Client: What is the starting design, and how does it sit on its target?

Consultant: The target is the bacterial nucleoid-associated protein H0X64_09110, or possibly one domain of it: MADFMKILQQAQEMQGRIEKMQQDLEAITVHGSAGGGLVTVEANGKGTVTRVKIDPSVVKGDDVEMLEDLVQVAVAEAQKKAQEEQQREMGKAAGGLPLPFNLPF

The binder is a nanobody of 115 residues: QVQLVESGGGLVQAGGSLRLSCAASGFTGKPLYNAWYRQAPGKEREWVAAIRGSGGKIKYADSVKGRFTISRDNAKNTVYLQMNSLKPEDTAVYYCYVLQKSNYWGQGTQVTVSA

Predicted complex (target, then binder):
Amino acid sequence: MADFMKILQQAQEMQGRIEKMQQDLEAITVHGSAGGGLVTVEANGKGTVTRVKIDPSVVKGDDVEMLEDLVQVAVAEAQKKAQEEQQREMGKAAGGLPLPFNLPF
Amino acid sequence: QVQLVESGGGLVQAGGSLRLSCAASGFTGKPLYNAWYRQAPGKEREWVAAIRGSGGKIKYADSVKGRFTISRDNAKNTVYLQMNSLKPEDTAVYYCYVLQKSNYWGQGTQVTVSA
């Protein structure tokens, strides 16, 4: 009985730290870019894209494939940086111990 | 390791010509987009010219259109910028750029155009 209640308390404390981590990640902003800023992307620490900015110069000249390539690379960079923030925040939530599972973001 | 090495910069009188080269090495696969950028003292880096890896479609900034020509030699993995009718306003550090899986930049080459 006492060992079971202790395990439950430890699980609730871990859940609280994970929830705090997720809130902290939403407040983090990361950026990706391509073409020296022709396309820039903002994402939060969970990897959600929150803004895309496209320089009008790439819209001129009807090269949609170039624009698509720039967006793809800018998004990938922002999401990679979000992933790095997730790993950093996961270390804080686990108190420096490795977690045995991937988080859902 | 990916490297971009620019060459061909230097000092030239107004009205003259220079040809910049950018040799690329260490890439796996074809570039999506090759470009030249420049940065004048105290100004932000600006796009100058671009060529797509597929199909070879070319674009120029309005300020250089008709004077500059971008080209690519796929056998040498080298991109060129032929700069004609140079003006003092073209003075800048010129950067080679490659878009592929990421952004890749050269270290830059100085171009100085004297009046």

Both are numbered sequentially, with no antibody numbering scheme. All structures and binding effects here are computed, and none is measured.

The binder's Tyr37, Tyr97, Asn103 and Trp105 gather around the target's Gly35–Gly36 loop. Its Leu32, Tyr33 and Leu99 lie against a target helix carrying Met66, Asp69, Leu70 and Val73. In CDR2, Arg52 forms salt bridges with the target's Glu65 and Asp69, and Lys57 forms one with its Asp62.

Client: The first candidate is p.Lys59Thr in CDR2, where the lysine hydrogen-bonds to the backbone of target Ser57. Does it make a better binder?

Consultant: No, it is predicted to be no different, so the start remains the working design. Threonine makes no lasting contact, probably for lack of reach, and binder Arg52 loses its bridge to target Asp69. Neither link seems essential here.

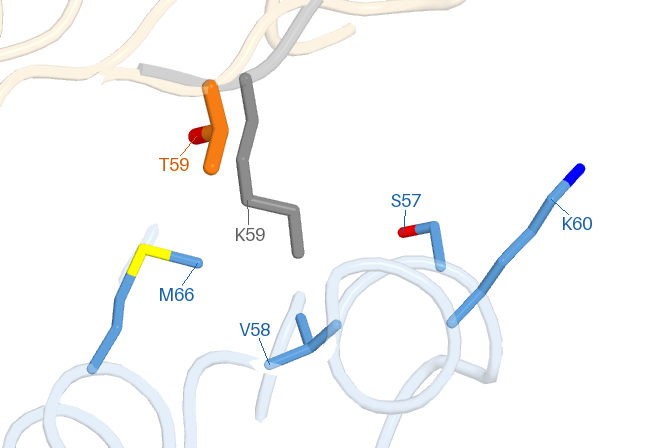
The p.Lys59Thr swap near target Ser57, Val58, Lys60 and Met66, with the old side chain gray, the new one orange and target residues blue. Each close-up shows one of several predicted models, with close polar atoms joined by dashes; only those that persist from model to model count as bonds in the text.

Client: Lys101 in CDR3 only grazes target Val73. Does p.Lys101Asp push affinity up or down?

Consultant: Up, by prediction, and this becomes the working design. Aspartate also only grazes Val73, so the contacts don't explain the gain.

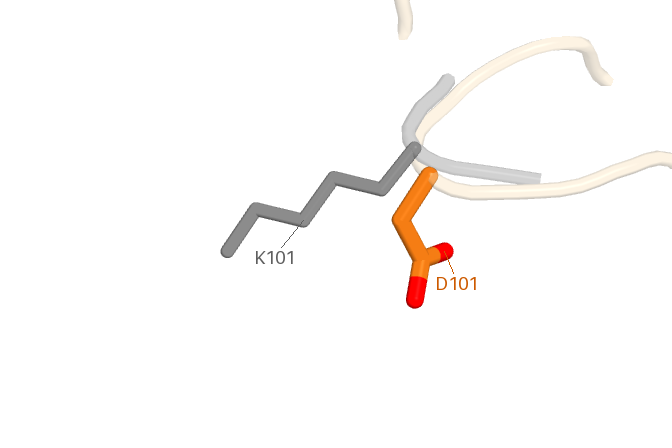
The p.Lys101Asp swap, with no target residue near enough to draw.

Client: Now p.Leu32Asn with p.Lys57Tyr. Leu32 in CDR1 rests on target Asp69, while Lys57 pairs with target Asp62 and touches Asp63. Is binding up, down or flat?

Consultant: Down in the predictions, so both are dropped. Asn32 hydrogen-bonds to target Asp69, and Tyr57 lies against target Met66. Binder Tyr33 and Tyr37 add contacts, but Asn103 loses its bond to target Gly35. Removing a positive charge beside acidic residues may hurt, though neither swap is isolated.

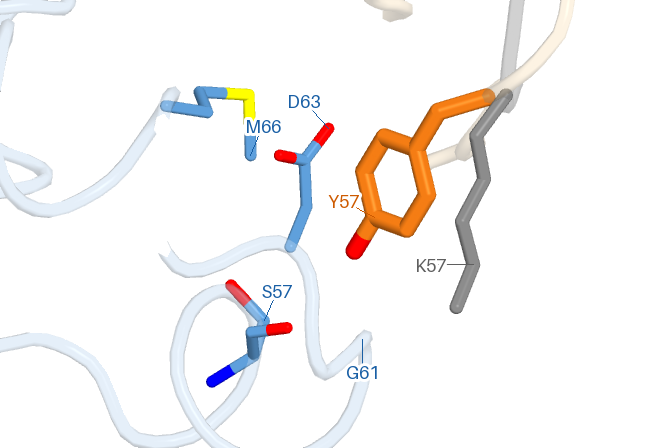
The p.Lys57Tyr swap near target Ser57, Gly61, Asp63 and Met66, with the old binder laid onto the new pose.

Client: Would p.Leu32Ala alone, trimming the leucine that rests on target Asp69, bind better or worse than the working design?

Consultant: Neither; it is modelled as about the same and isn't kept. Alanine still touches Asp69, so leucine's bulk seems unnecessary. Elsewhere, binder Lys57 loses its bridge to target Asp62, while Arg52 gains one to target Asp63.

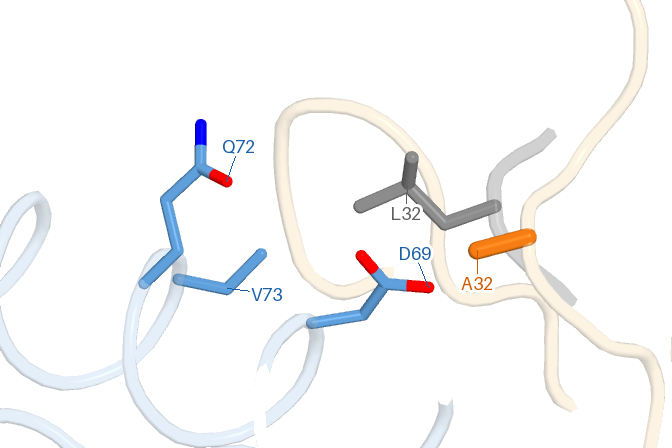
The p.Leu32Ala swap beside target Asp69, Gln72 and Val73.

Client: Take p.Arg52Gly with p.Tyr97His. Arg52 pairs with target Glu65 and Asp69, and Tyr97 in CDR3 lies against target Gly35 and hydrogen-bonds to its backbone. Do these improve the binder?

Consultant: No, predicted binding is far worse, and both are discarded. No reliable bound arrangement emerges. Glycine cannot form salt bridges and histidine lacks tyrosine's reach, so either could be responsible.

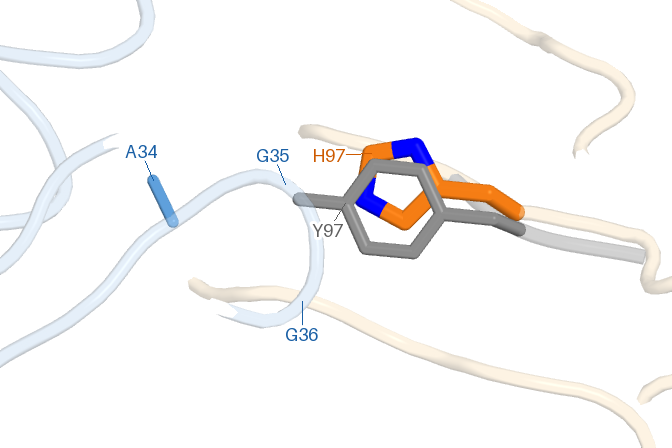
The p.Tyr97His swap near target Ala34, Gly35 and Gly36.

Client: What is your opinion of p.Leu32His, again at the contact with target Asp69: up or down?

Consultant: Neither direction, the predictions suggest, so leucine stays. Histidine keeps the contact and adds a hydrogen bond to Asp69. That bond may only repay the cost of displacing water from the acid.

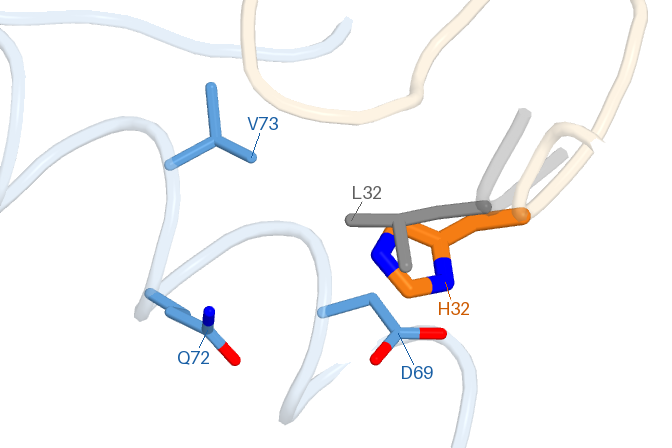
The p.Leu32His swap beside target Asp69, Gln72 and Val73.

Client: Up, down or flat for p.Tyr97Leu, which replaces the tyrosine bonded to target Gly35?

Consultant: Steeply down, as computed, with no dependable pose, so tyrosine stays. Glycine leaves its backbone exposed, where a flat ring can lie close and a hydroxyl can bond. Leucine offers neither, which probably explains the loss.

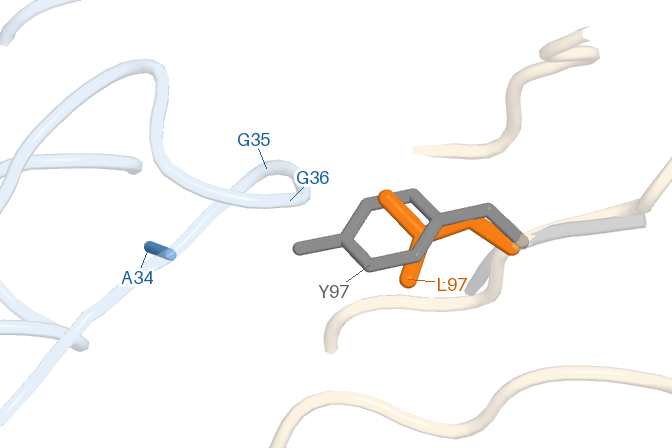
The p.Tyr97Leu swap near target Ala34, Gly35 and Gly36, with the variant laid onto the earlier design's pose.

Client: Asn103 in CDR3 hydrogen-bonds to target Glu77 and to the backbone of target Ser33 and Gly35. Would p.Asn103Tyr bind better or worse?

Consultant: Far worse, by prediction, and it is set aside. The complex cannot be modelled with confidence. I infer that the ring is too large for a spot where a short polar side chain meets the target backbone.

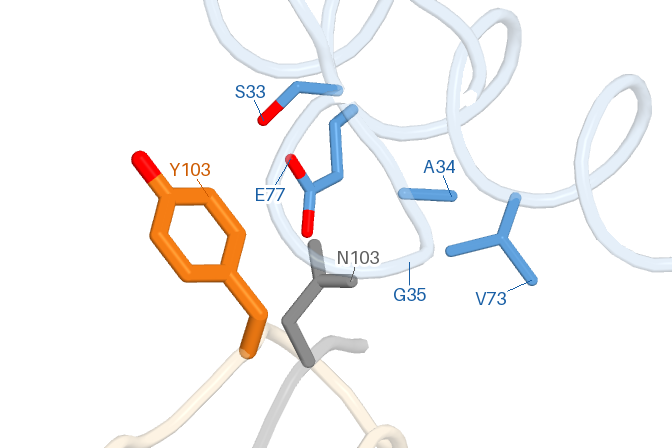
The p.Asn103Tyr swap near target Ser33, Ala34, Gly35, Val73 and Glu77.

Client: Consider p.Gly53Val with p.Asn103Asp. Gly53 in CDR2 has no stable target contact, and Asn103 has those same hydrogen bonds. Does the pair make a better binder?

Consultant: Yes, it is predicted to, and both swaps enter the working design. Val53 makes no stable contact either. Asp103 sits against target Ala34 and Gly35 and bonds to the backbone of Gly35 and Gly36. Binder Trp47 gains a hydrogen bond to target Ser57, while Lys57 loses its bridge to Asp62.

A carboxylate suits backbone NH groups, and valine might stiffen CDR2, but the credit cannot be divided.

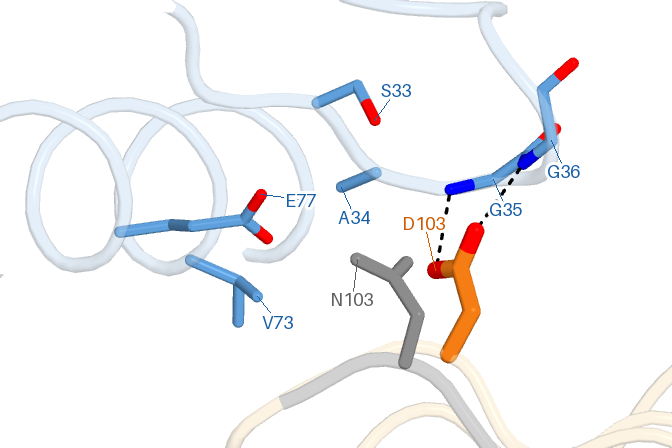
The p.Asn103Asp swap near target Ser33, Ala34, Gly35, Gly36, Val73 and Glu77.

Client: Which way does affinity move with p.Tyr97Asp and p.Ser102Gly? Tyr97 holds target Gly35, and Ser102 in CDR3 just brushes target Val73.

Consultant: Predicted affinity falls sharply, so neither is kept. Asp97 hardly reaches target Gly35 and Gly36, and Gly102 still brushes Val73. Binder Asp103 no longer nestles against Gly35, and Trp47 loses its bond to target Ser57. I suspect the missing tyrosine, given the leucine result.

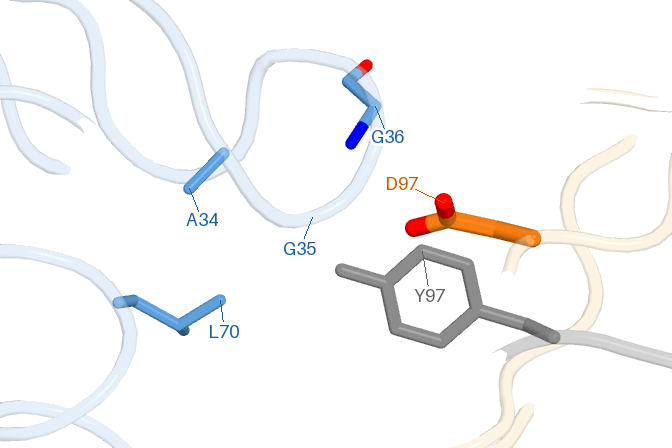
The p.Tyr97Asp swap near target Ala34, Gly35, Gly36 and Leu70.

Client: Next come p.Lys59Met and p.Leu99Val. Lys59 now bonds to the backbone of target Val58, Lys60 and Asp63 and touches Met66. Leu99 in CDR3 covers target Asp69, Leu70 and Val73. Up, down or flat?

Consultant: Far down in the predictions, with no trustworthy pose, and both are dropped. Methionine cannot donate lysine's hydrogen bonds, and valine may be too short to cover the helix. Threonine was tolerated at 59, but in a design where the lysine did less, so either swap could matter.

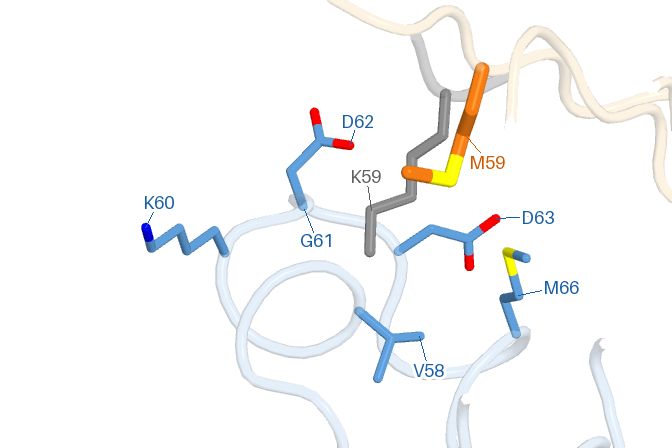
The p.Lys59Met swap near target Val58, Lys60, Gly61, Asp62, Asp63 and Met66.

Client: Would p.Arg52Lys with p.Leu99Met bind better or worse? Arg52 bridges to target Glu65 and Asp69, and Leu99 covers that same helix patch.

Consultant: Worse, as modelled, so the working design stands. Both new residues keep their predecessors' contacts. Binder Lys57 gains a bridge to target Glu65, and Tyr33 gains a hydrogen bond to Asp69 but leaves Leu70. This doesn't clearly explain the drop, though exact side-chain shape may matter at one or both positions.

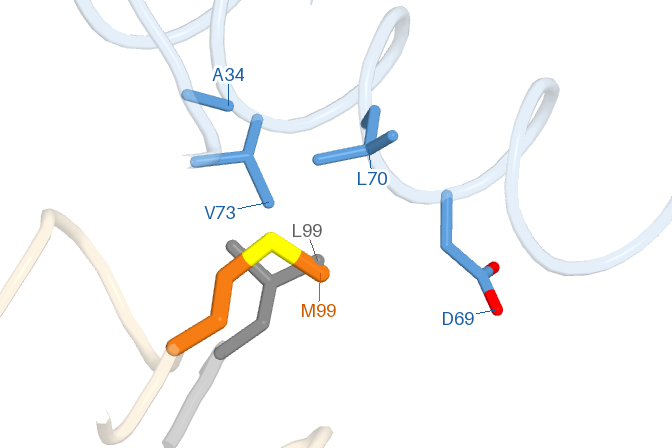
The p.Leu99Met swap near target Ala34, Asp69, Leu70 and Val73.

Client: Does p.Ser102Gly alone, at the serine brushing target Val73, improve the binder?

Consultant: No, predicted binding is about the same, and serine stays. Glycine brushes Val73 too. That points to p.Tyr97Asp as the cause of the large loss when they were combined.

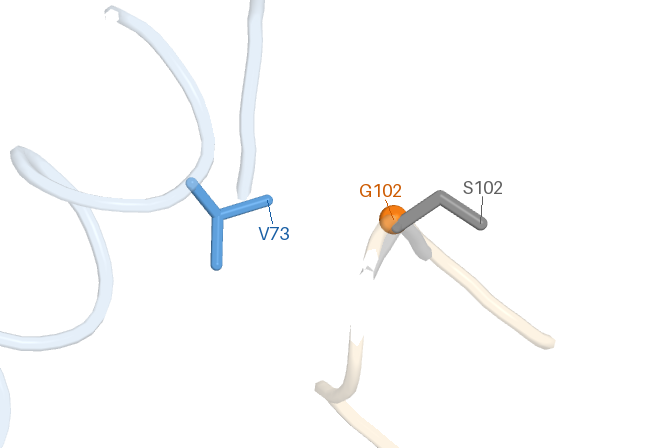
The p.Ser102Gly swap beside target Val73.

Client: Tyr33 in CDR1 lies against target Met66, Asp69 and Leu70. Does p.Tyr33Glu send affinity up or down?

Consultant: Neither, by prediction, so it isn't adopted. Glutamate keeps contact with Met66 and Asp69, but leaves Leu70 and puts its negative charge near Asp69. Binder Trp47 also loses target Leu38 and Ser57. The contacts don't explain why this costs nothing, but the ring appears dispensable.

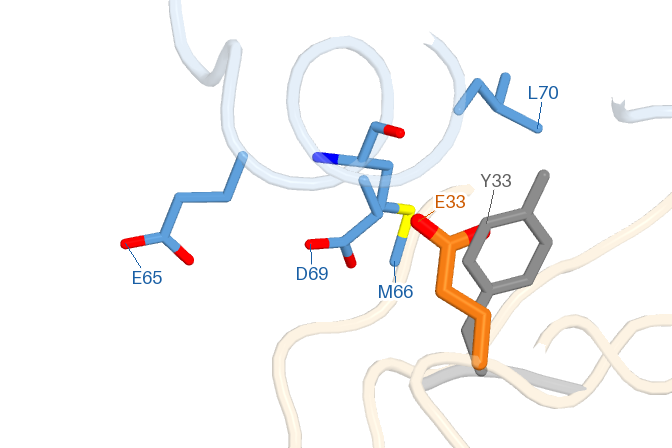
The p.Tyr33Glu swap near target Glu65, Met66, Asp69 and Leu70.

Client: And p.Tyr33Ile, replacing the same tyrosine on target Met66, Asp69 and Leu70: up, down or flat?

Consultant: Up, as computed, and it joins the working design. Isoleucine touches Met66 and Asp69. Binder Arg52 gains contact with target Met66, and Lys59 with target Asp63. A compact nonpolar side chain may suit the methionine and let CDR2 settle closer, without glutamate's repulsion.

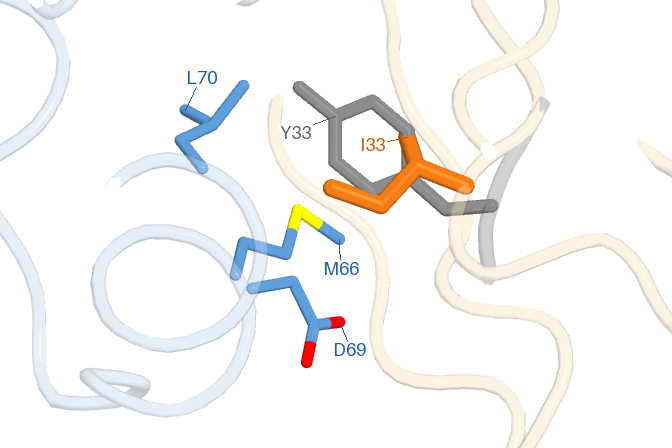
The p.Tyr33Ile swap near target Met66, Asp69 and Leu70.

Client: Gln100 in CDR3 scarcely meets target Val73. Would p.Gln100Ser bind better or worse?

Consultant: Neither; it is expected to bind about equally, so glutamine stays. Serine's contact is just as faint, suggesting that this side chain contributes little.

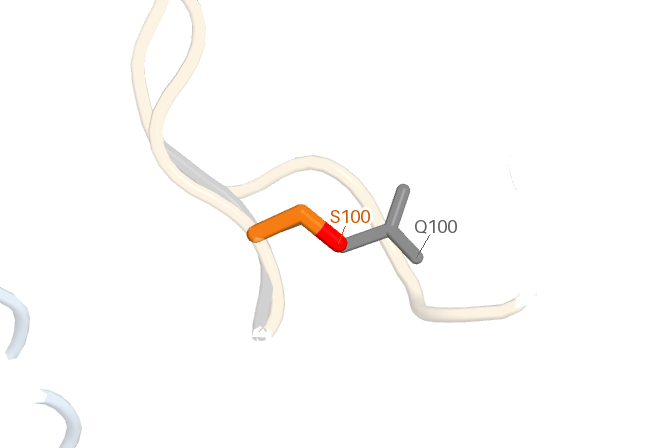
The p.Gln100Ser swap, with no target residue within drawing distance.

Client: Gly55 in CDR2 has no persistent target contact. Does p.Gly55Ser make a better binder?

Consultant: No, the prediction is essentially unchanged, and glycine stays. Serine only skims target Glu65, probably too lightly to matter.

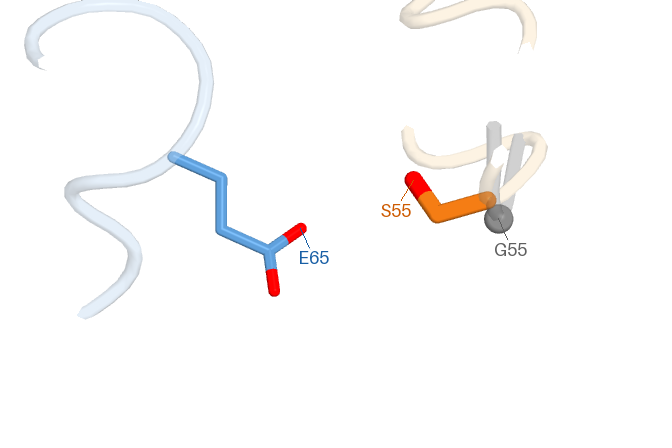
The p.Gly55Ser swap beside target Glu65.

Client: Which design is best overall?

Consultant: The one carrying p.Tyr33Ile, p.Gly53Val, p.Lys101Asp and p.Asn103Asp: QVQLVESGGGLVQAGGSLRLSCAASGFTGKPLINAWYRQAPGKEREWVAAIRVSGGKIKYADSVKGRFTISRDNAKNTVYLQMNSLKPEDTAVYYCYVLQDSDYWGQGTQVTVSA

It is predicted to bind far better than the start, with moderate confidence in the modelled interface.

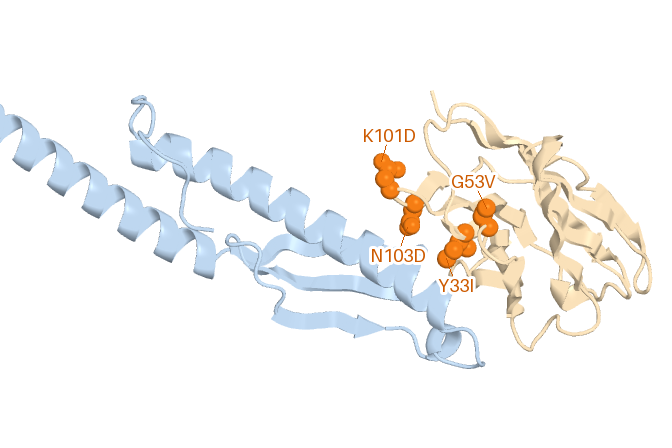
The whole final complex, with the target pale blue, the binder pale orange and side chains that differ from the start as orange spheres.

Client: So what does this target want from a binder?

Consultant: The predictions favor a close hold on the target's Gly35–Gly36 loop. That means tyrosine at binder position 97 and a short polar residue at 103, supported by framework Tyr37 and Trp105. Aspartate at 103 is favored together with Val53.

Against the target helix, they favor nonpolar side chains, with Ile33 on Met66 and Leu99 on Leu70 and Val73. In CDR2, the best design keeps Arg52 facing target Glu65 and Asp69, and Lys57 and Lys59 near target Asp63, though the individual need for each is unproven. Aspartate is preferred to lysine at binder position 101 for unclear reasons, while 32, 55, 100 and 102 tolerate the swaps made there singly.

The predictions argue against replacing Tyr97, putting a bulky ring at 103, or changing Leu99 together with Arg52 or Lys59. They also warn against assuming that an extra hydrogen bond means tighter binding.